Q: The target is a YqaJ viral recombinase domain-containing protein: MFSASLDGYNEKTNTLLEIKCPYVDENNNISSTWNGFFSHQEVPLNYGAQVQCQLYCSQAQFAYFLVYFRDTNYHLVRIYQDNNFINQMITDSKKYLELLHNAKQKLF

The starting nanobody is: QVQLVESGGALVQPGGSLRLSCAASGFTEPPTFARWYRQAPGKEREWVAGMLVKTGVKSYEDSVKGRFTISRDDARNTVYLQMNSLKPEDTAVYYCNVESRGNYWGQGTQVTVSS

Folding the sequences together gives this model.
Amino acid sequence: MFSASLDGYNEKTNTLLEIKCPYVDENNNISSTWNGFFSHQEVPLNYGAQVQCQLYCSQAQFAYFLVYFRDTNYHLVRIYQDNNFINQMITDSKKYLELLHNAKQKLF
Amino acid sequence: QVQLVESGGALVQPGGSLRLSCAASGFTEPPTFARWYRQAPGKEREWVAGMLVKTGVKSYEDSVKGRFTISRDDARNTVYLQMNSLKPEDTAVYYCNVESRGNYWGQGTQVTVSS
């Protein structure tokens, strides 16, 4: 069993944990990257994509996305596997590998 | 019964300032987010600014950053939007949104920026 770390997998619950501590300036302002989180608790797209890859590779049930803004208070969002995103990722990956394989075959 | 009442909307000239207020009552649990949205005629409602109530951390839609400031008075249970350097494209009905265990909305206050 793995105990919690900032980025981890819990075997007992079959879940992932992703922790973010974004920079907040001296005036309590945060990067526009987090606008979706402040408007409707949307995980920033780049972090969401990273978590989807992790969910696919681990086959975890979901990920906890835990965010600390400046202090010990945290905000928790659960991210479930997005099959449409995952299927597109798989398709793009296979397409790339096929193109690479075909190019290599010309040398032999 | 949760109620949000916006006030402070007015007609102002370009370059002017307004301060909107959103008085909150009836919450059984502390709010987590306080936000302002706006809706111009014929357009979808868009997020303007938001703040985490507990910590004061704030975020702004890019077109208002540096001109608008969200804040809160805990003692009065009131959220504010200070709007400076107003432009005609800021003309809209402004809505207060507060998240607690659910999302609650006010009825809106009209801001008109016209020469």

A: Every structure described here, and every gain, loss or lack of change, is a computational estimate rather than a measurement.

Q: Numbering each chain sequentially, what happens with valine in place of Phe33 and tyrosine in place of Arg35, both in the binder's CDR1?

A: This mutant is predicted to impair binding greatly. In the starting design, Phe33 rests against the target's Phe37, Phe38 and Gln41, while Arg35 hydrogen-bonds to the target backbone at Phe38 and Ser39. The mutant cannot be placed reliably on the target, and the two edits' effects cannot be separated.

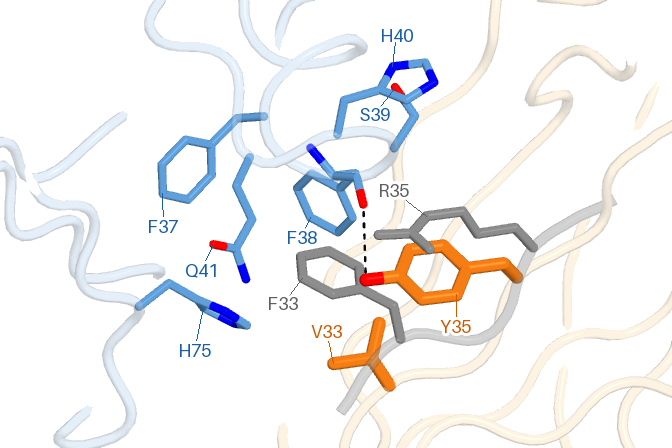
Valine in place of Phe33 and tyrosine in place of Arg35 near target Phe37, Phe38 and Ser39, with old side chains gray, new ones orange and target residues blue. Only one of the repeated predictions is pictured each time, with dashes for its possible hydrogen bonds; a bond that most other predictions lack is treated as absent in the text.

Q: What about tyrosine in place of Phe33 alone?

A: It is expected to be a weaker binder. The ring keeps the same neighbours, but elsewhere binder Lys54 and Lys58 stop leaning on target Asn73 and Asn28, respectively. The added hydroxyl may be poorly suited to a patch built largely from phenylalanines.

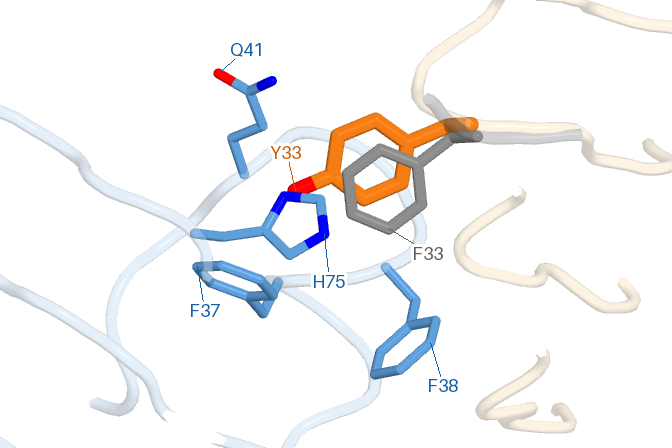
Tyrosine in place of Phe33, beside target Phe37, Phe38 and Gln41.

Q: And threonine in place of Arg35, with asparagine in place of Lys58 in CDR2?

A: Together they are predicted to impair binding severely, and no dependable bound structure emerges. Threonine is probably too short for arginine's bonds to the target backbone. Lys58 pairs with target Asn28 and Ile30 through its main chain, which asparagine could in principle also do, but neither edit is isolated.

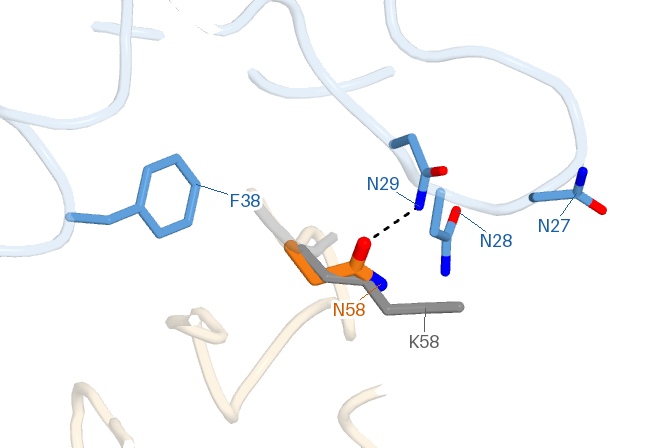
Asparagine in place of Lys58, near target Asn27, Asn28 and Asn29.

Q: How does tyrosine in place of Lys54, in CDR2, fare?

A: Predicted binding is essentially unchanged, so the starting design remains the current lead. Lysine lies against target Asn73, whereas tyrosine only grazes it. That contact seems to matter little in this setting.

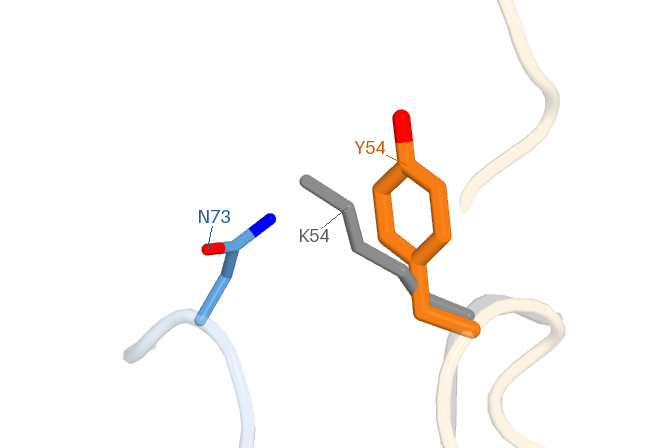
Tyrosine in place of Lys54, with target Asn73.

Q: What does methionine in place of Ser59, also in CDR2, do?

A: The mutant is expected to be a far weaker binder. Serine hydrogen-bonds to target Asn35 and sits against target Phe38. There is no trustworthy model of the mutant complex, but a long side chain plausibly has too little room here.

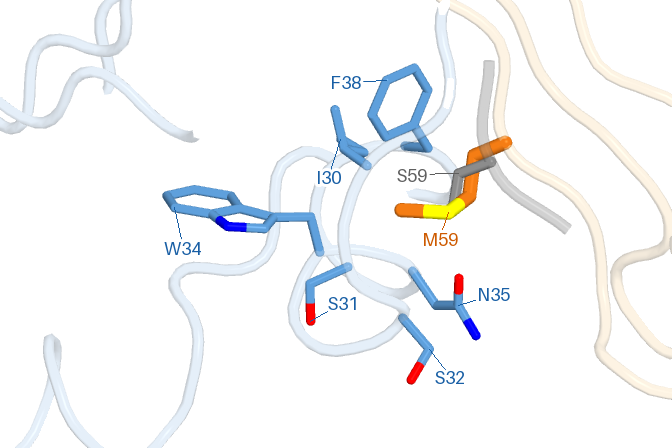
Methionine in place of Ser59, among target Ile30, Asn35 and Phe38.

Q: Suppose CDR2 has alanine in place of Leu52 and threonine in place of Val57.

A: That pair is predicted to impair binding sharply. Both original residues touch target Phe38 and Phe69, with leucine also reaching the target's His75 and valine its Val24 and Ile30. The mutant's position on the target is uncertain. Shrinking one side chain and making the other polar probably erodes this hydrophobic cluster, though their shares are unknown.

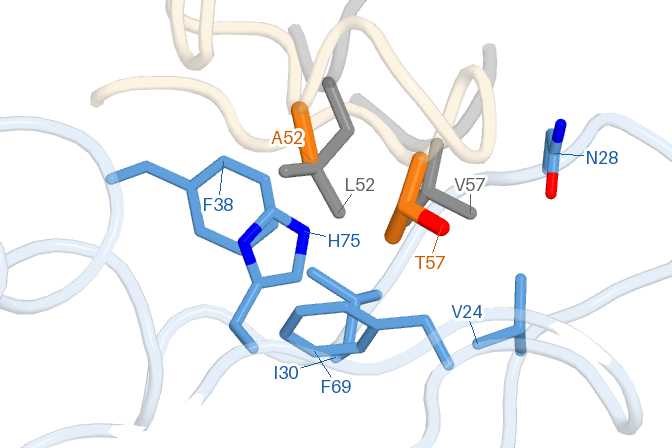
Alanine in place of Leu52 and threonine in place of Val57, near target Val24, Phe38 and Phe69.

Q: What about asparagine in place of Thr55, in the same loop?

A: This edit is predicted to improve binding, and the mutant becomes the current lead. Threonine simply rests on target Asp71. Asparagine keeps that contact and hydrogen-bonds to Asp71 and the backbone of target Phe69, while its own backbone bonds to target Arg70. Its longer reach and hydrogen-donating amide appear to suit this polar loop.

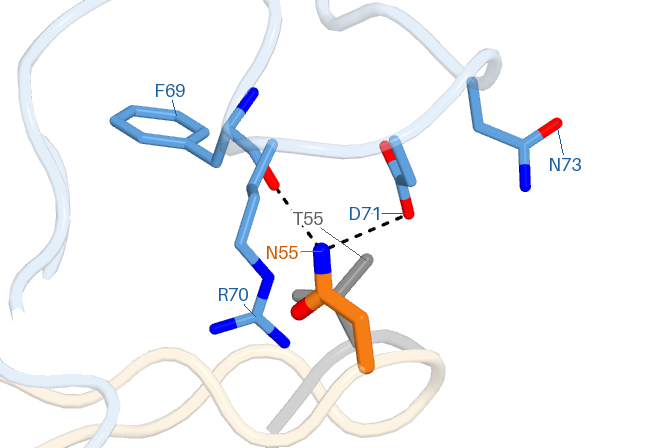
Asparagine in place of Thr55, beside target Phe69, Arg70 and Asp71.

Q: Keeping Asn55, what follows from tryptophan in place of Phe33 and alanine in place of Ser59?

A: The result is expected to be a stronger binder, and both edits join the current lead. Tryptophan retains the contacts phenylalanine has at this stage with target Phe37, Phe38 and His75, but not Gln41. Alanine stays against target Phe38 and gives up serine's bond to target Asn35. Binder Glu99 also loses its bond to target Gln41. Better nonpolar packing may outweigh these losses, but neither edit can be credited alone.

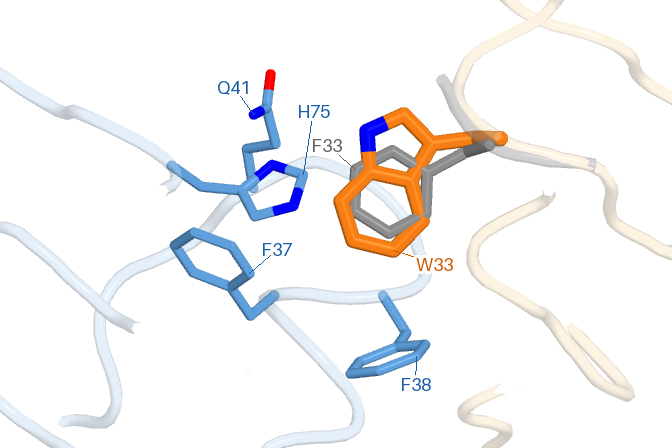
Tryptophan in place of Phe33, with target Phe37, Phe38 and His75.

Q: And serine in place of both Asn55 and Ala59?

A: This is predicted to impair binding. Ser59 regains its bond to target Asn35, but Ser55 loses asparagine's hydrogen bonds and only brushes target Asn28 and Phe69. Binder Lys58 also loses a bond that it makes, in the current lead, to the backbone of target Asn27. The restored bond apparently does not compensate.

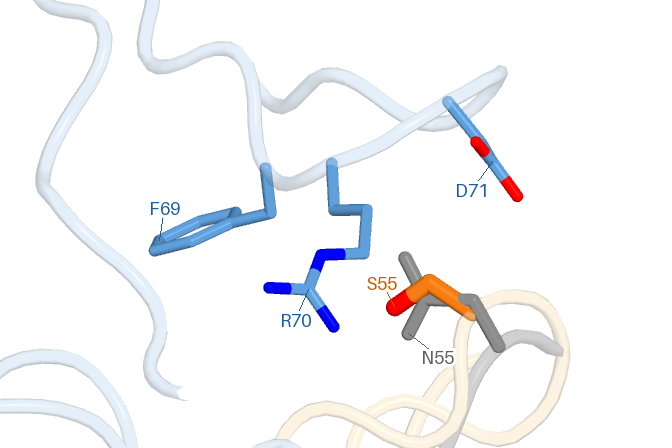
Serine in place of Asn55, near target Phe69, Arg70 and Asp71.

Q: How about tyrosine in place of Val57 with serine in place of Lys58?

A: A weaker binder is expected. Tyrosine gains target Asn28, Ile30 and a hydrogen bond to Arg70, but loses valine's contact with target Phe38. Serine preserves the main-chain pairing without lysine's bond to target Asn27. Binder Lys54 loses a bond to target Asn73, and binder Asn55 its bonds to target Phe69 and Asp71, so the bulky ring may be displacing the loop.

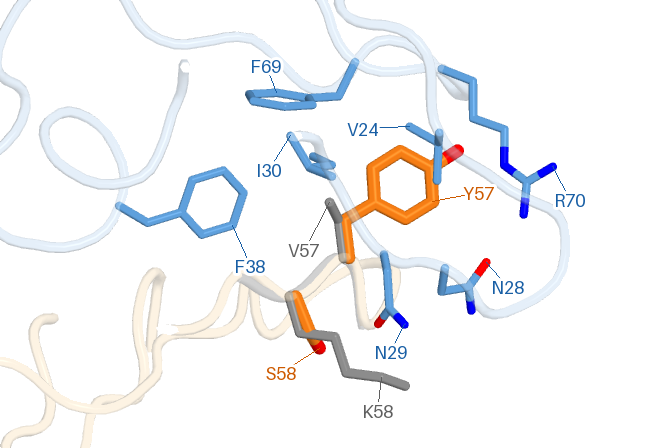
Tyrosine in place of Val57 and serine in place of Lys58, near target Asn28, Ile30, Phe38 and Arg70.

Q: What does isoleucine in place of Gly56, in CDR2, do?

A: It is predicted to impair binding. Glycine hardly meets target Asn28, and isoleucine adds only a glancing contact with target Arg70. Binder Asn55 settles against target Phe69 but loses its bond to Asp71, while binder Lys54 parts from target Asn73. A large branched residue may distort the turn that positions these neighbours.

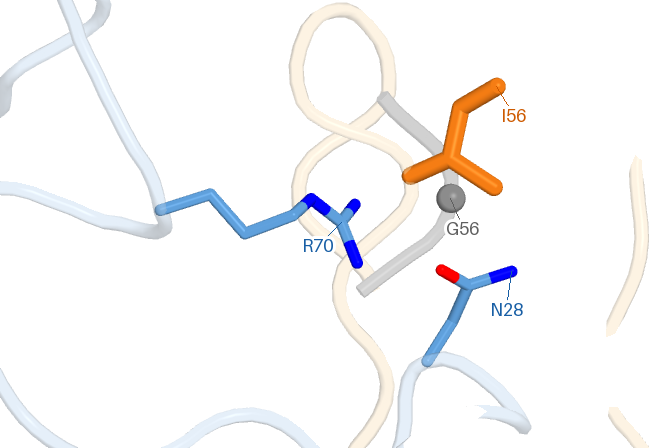
Isoleucine in place of Gly56, with target Asn28 and Arg70.

Q: And glutamate in place of Arg35, plus glutamine in place of Lys58?

A: This mutant is expected to be a much weaker binder, with no reliable bound arrangement. Both original side chains donate hydrogen bonds to the target backbone, arginine at Phe38 and Ser39, lysine at Asn27. Glutamate reverses the charge and cannot donate such bonds, a plausible cause, although glutamine may contribute.

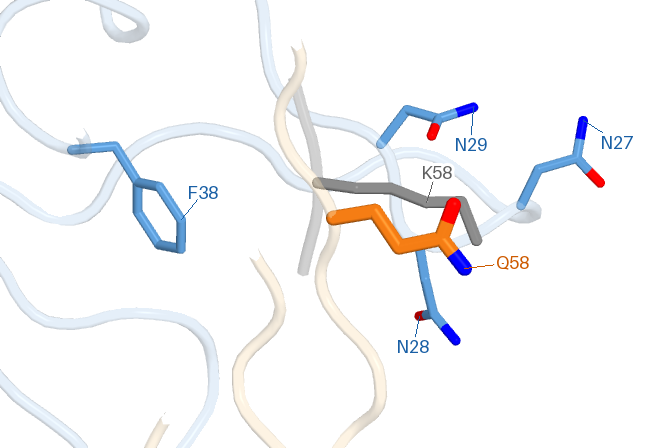
Glutamine in place of Lys58, near target Asn27, Asn28 and Asn29.

Q: In CDR3, what about aspartate in place of Glu99?

A: Binding is predicted to stay about level, and the edit is not kept. In the current lead, glutamate only skims target Gln41, and the shorter aspartate makes no lasting contact. There seems to be little to lose here.

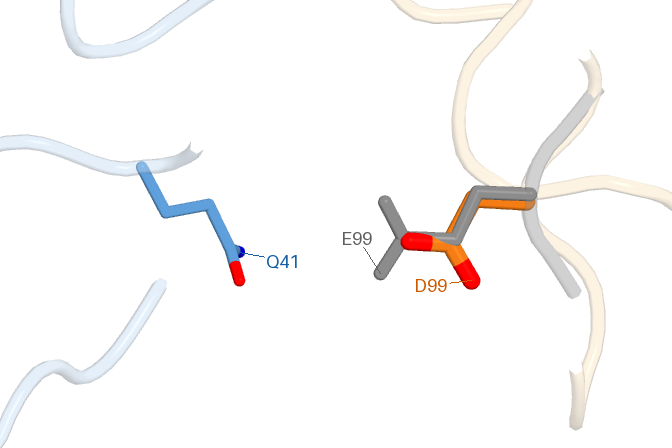
Aspartate in place of Glu99, with target Gln41.

Q: What happens with aspartate in place of Asn55?

A: The edit is predicted to impair binding. The bonds to target Phe69, Arg70 and Asp71 give way to faint contacts, and binder Lys58 loses its bond to target Asn27. Aspartate has asparagine's shape but lacks its amide donor, and its negative charge probably repels Asp71.

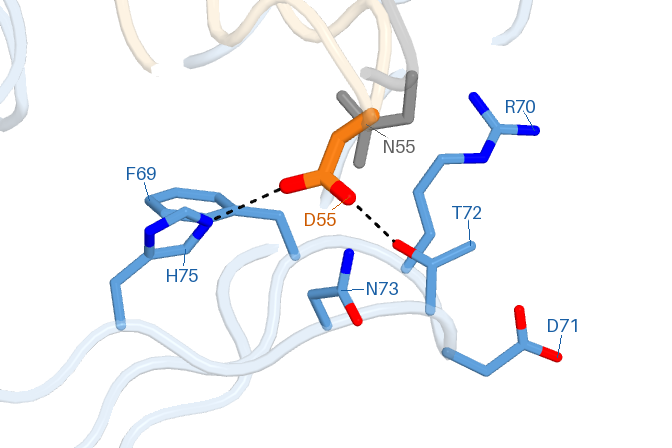
Aspartate in place of Asn55, near target Phe69, Asp71, Asn73 and His75.

Q: And phenylalanine in place of Val57?

A: A far weaker binder is expected. Like tyrosine, the ring reaches target Asn28, Ile30 and Arg70 while leaving Phe38. Binder Asn55 and Lys58 lose their bonds to the target backbone at Phe69 and Asn27. Touching more residues seems not to help when the side chain is too large for its neighbours to stay seated.

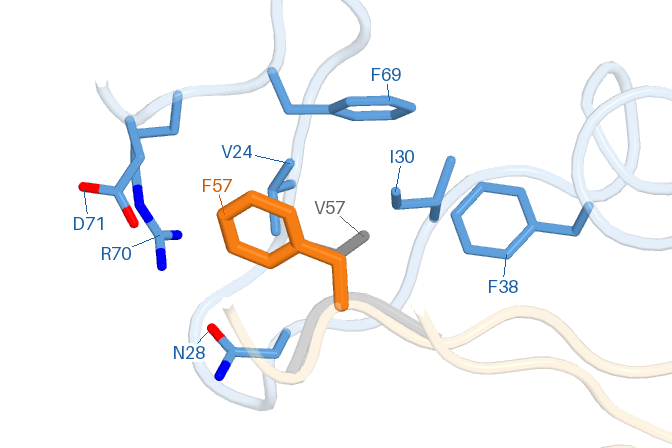
Phenylalanine in place of Val57, among target Val24, Ile30, Phe38 and Phe69.

Q: What does tyrosine in place of Lys54 do in the current lead?

A: Here it is predicted to improve binding, and it is carried forward. Lysine touches and hydrogen-bonds to target Asn73, whereas tyrosine lies against target Asp71 and Asn73 and bonds to His75. Binder Leu52 and Val57 lose contact with target His75 and Phe69, respectively. The same edit is neutral in the starting design, so the intervening edits, perhaps neighbouring Asn55, may position the ring to advantage.

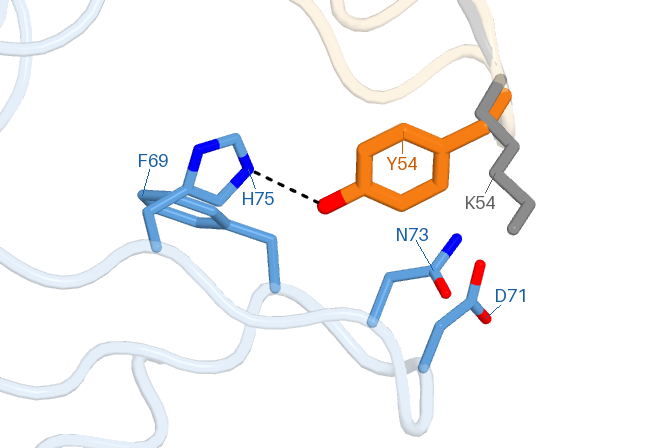
Tyrosine in place of Lys54, beside target Asp71, Asn73 and His75.

Q: With Tyr54 retained, how does phenylalanine in place of Leu52 fare?

A: It is predicted to impair binding heavily. Leucine bridges target Phe38 and Phe69, while the ring keeps Phe69 but trades Phe38 for target Asn73. Binder Trp33 gains target Phe69, and the backbone of binder Asn55 bonds to target Asn28 and Arg70. However, the bonds from Tyr54 to target His75 and Asn55 to target Asp71 disappear, suggesting that extra bulk rearranges a closely fitted loop.

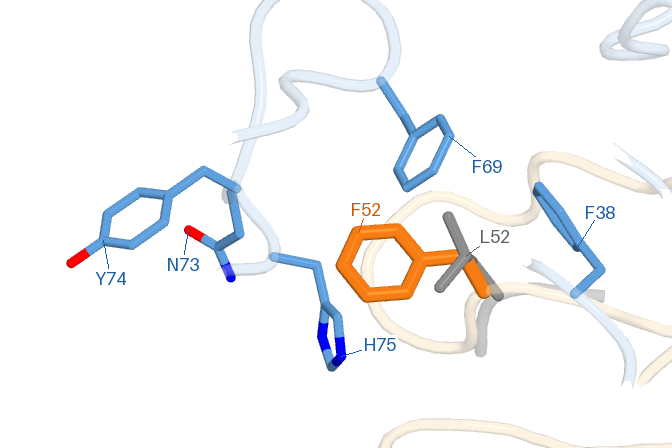
Phenylalanine in place of Leu52, near target Phe38, Phe69 and Asn73.

Q: What about threonine in place of Arg35 with alanine in place of Gly56?

A: This mutant is expected to be a weaker binder. Threonine has no stable contact to replace arginine's bonds to target Phe38 and Ser39. Alanine, like glycine, scarcely reaches target Asn28. The contacts point toward the loss of arginine, though an effect of alanine on the turn cannot be excluded.

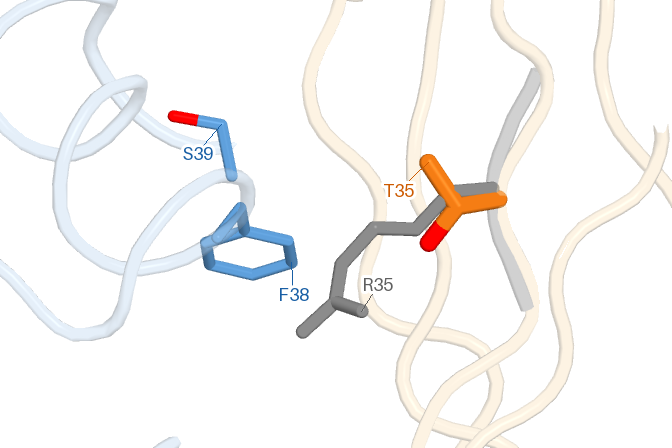
Threonine in place of Arg35, with target Phe38 and Ser39.

Q: Which design comes out best overall?

A: It is the one carrying Trp33, Tyr54, Asn55 and Ala59: QVQLVESGGALVQPGGSLRLSCAASGFTEPPTWARWYRQAPGKEREWVAGMLVYNGVKAYEDSVKGRFTISRDDARNTVYLQMNSLKPEDTAVYYCNVESRGNYWGQGTQVTVSS

It is expected to be a much stronger binder than the starting design, although its modelled interface is only moderately certain.

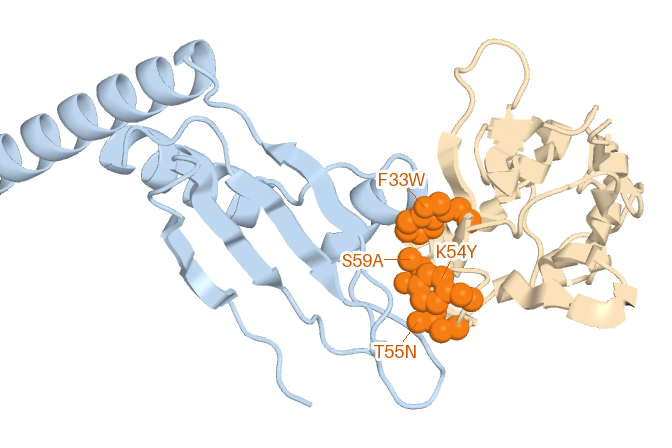
The whole final complex, with the target pale blue, the binder pale orange and side chains that differ from the start as orange spheres.

Q: What does this target want from a binder?

A: The predictions favor closely fitted nonpolar side chains around target Phe38: the binder's Trp33, Leu52, Val57 and small Ala59, alongside the unedited framework Trp47.

Around these, they favor hydrogen bonds. Binder Arg35 reaches the target backbone at Phe38 and Ser39, the neutral amide of Asn55 engages target Phe69 and Asp71, and Tyr54, given the other retained edits, reaches target His75. Binder Lys58 holds the target backbone at Asn27, Asn28 and Ile30. Framework Tyr37 and Tyr60, also unedited, bond to target Ser39 and Asn35.

On the binder, the predictions argue against aromatic rings at 52 or 57, bulk at 56 or 59, tyrosine at 33 and aspartate at 55. They also favor keeping Arg35, although every mutant lacking it carries a second edit.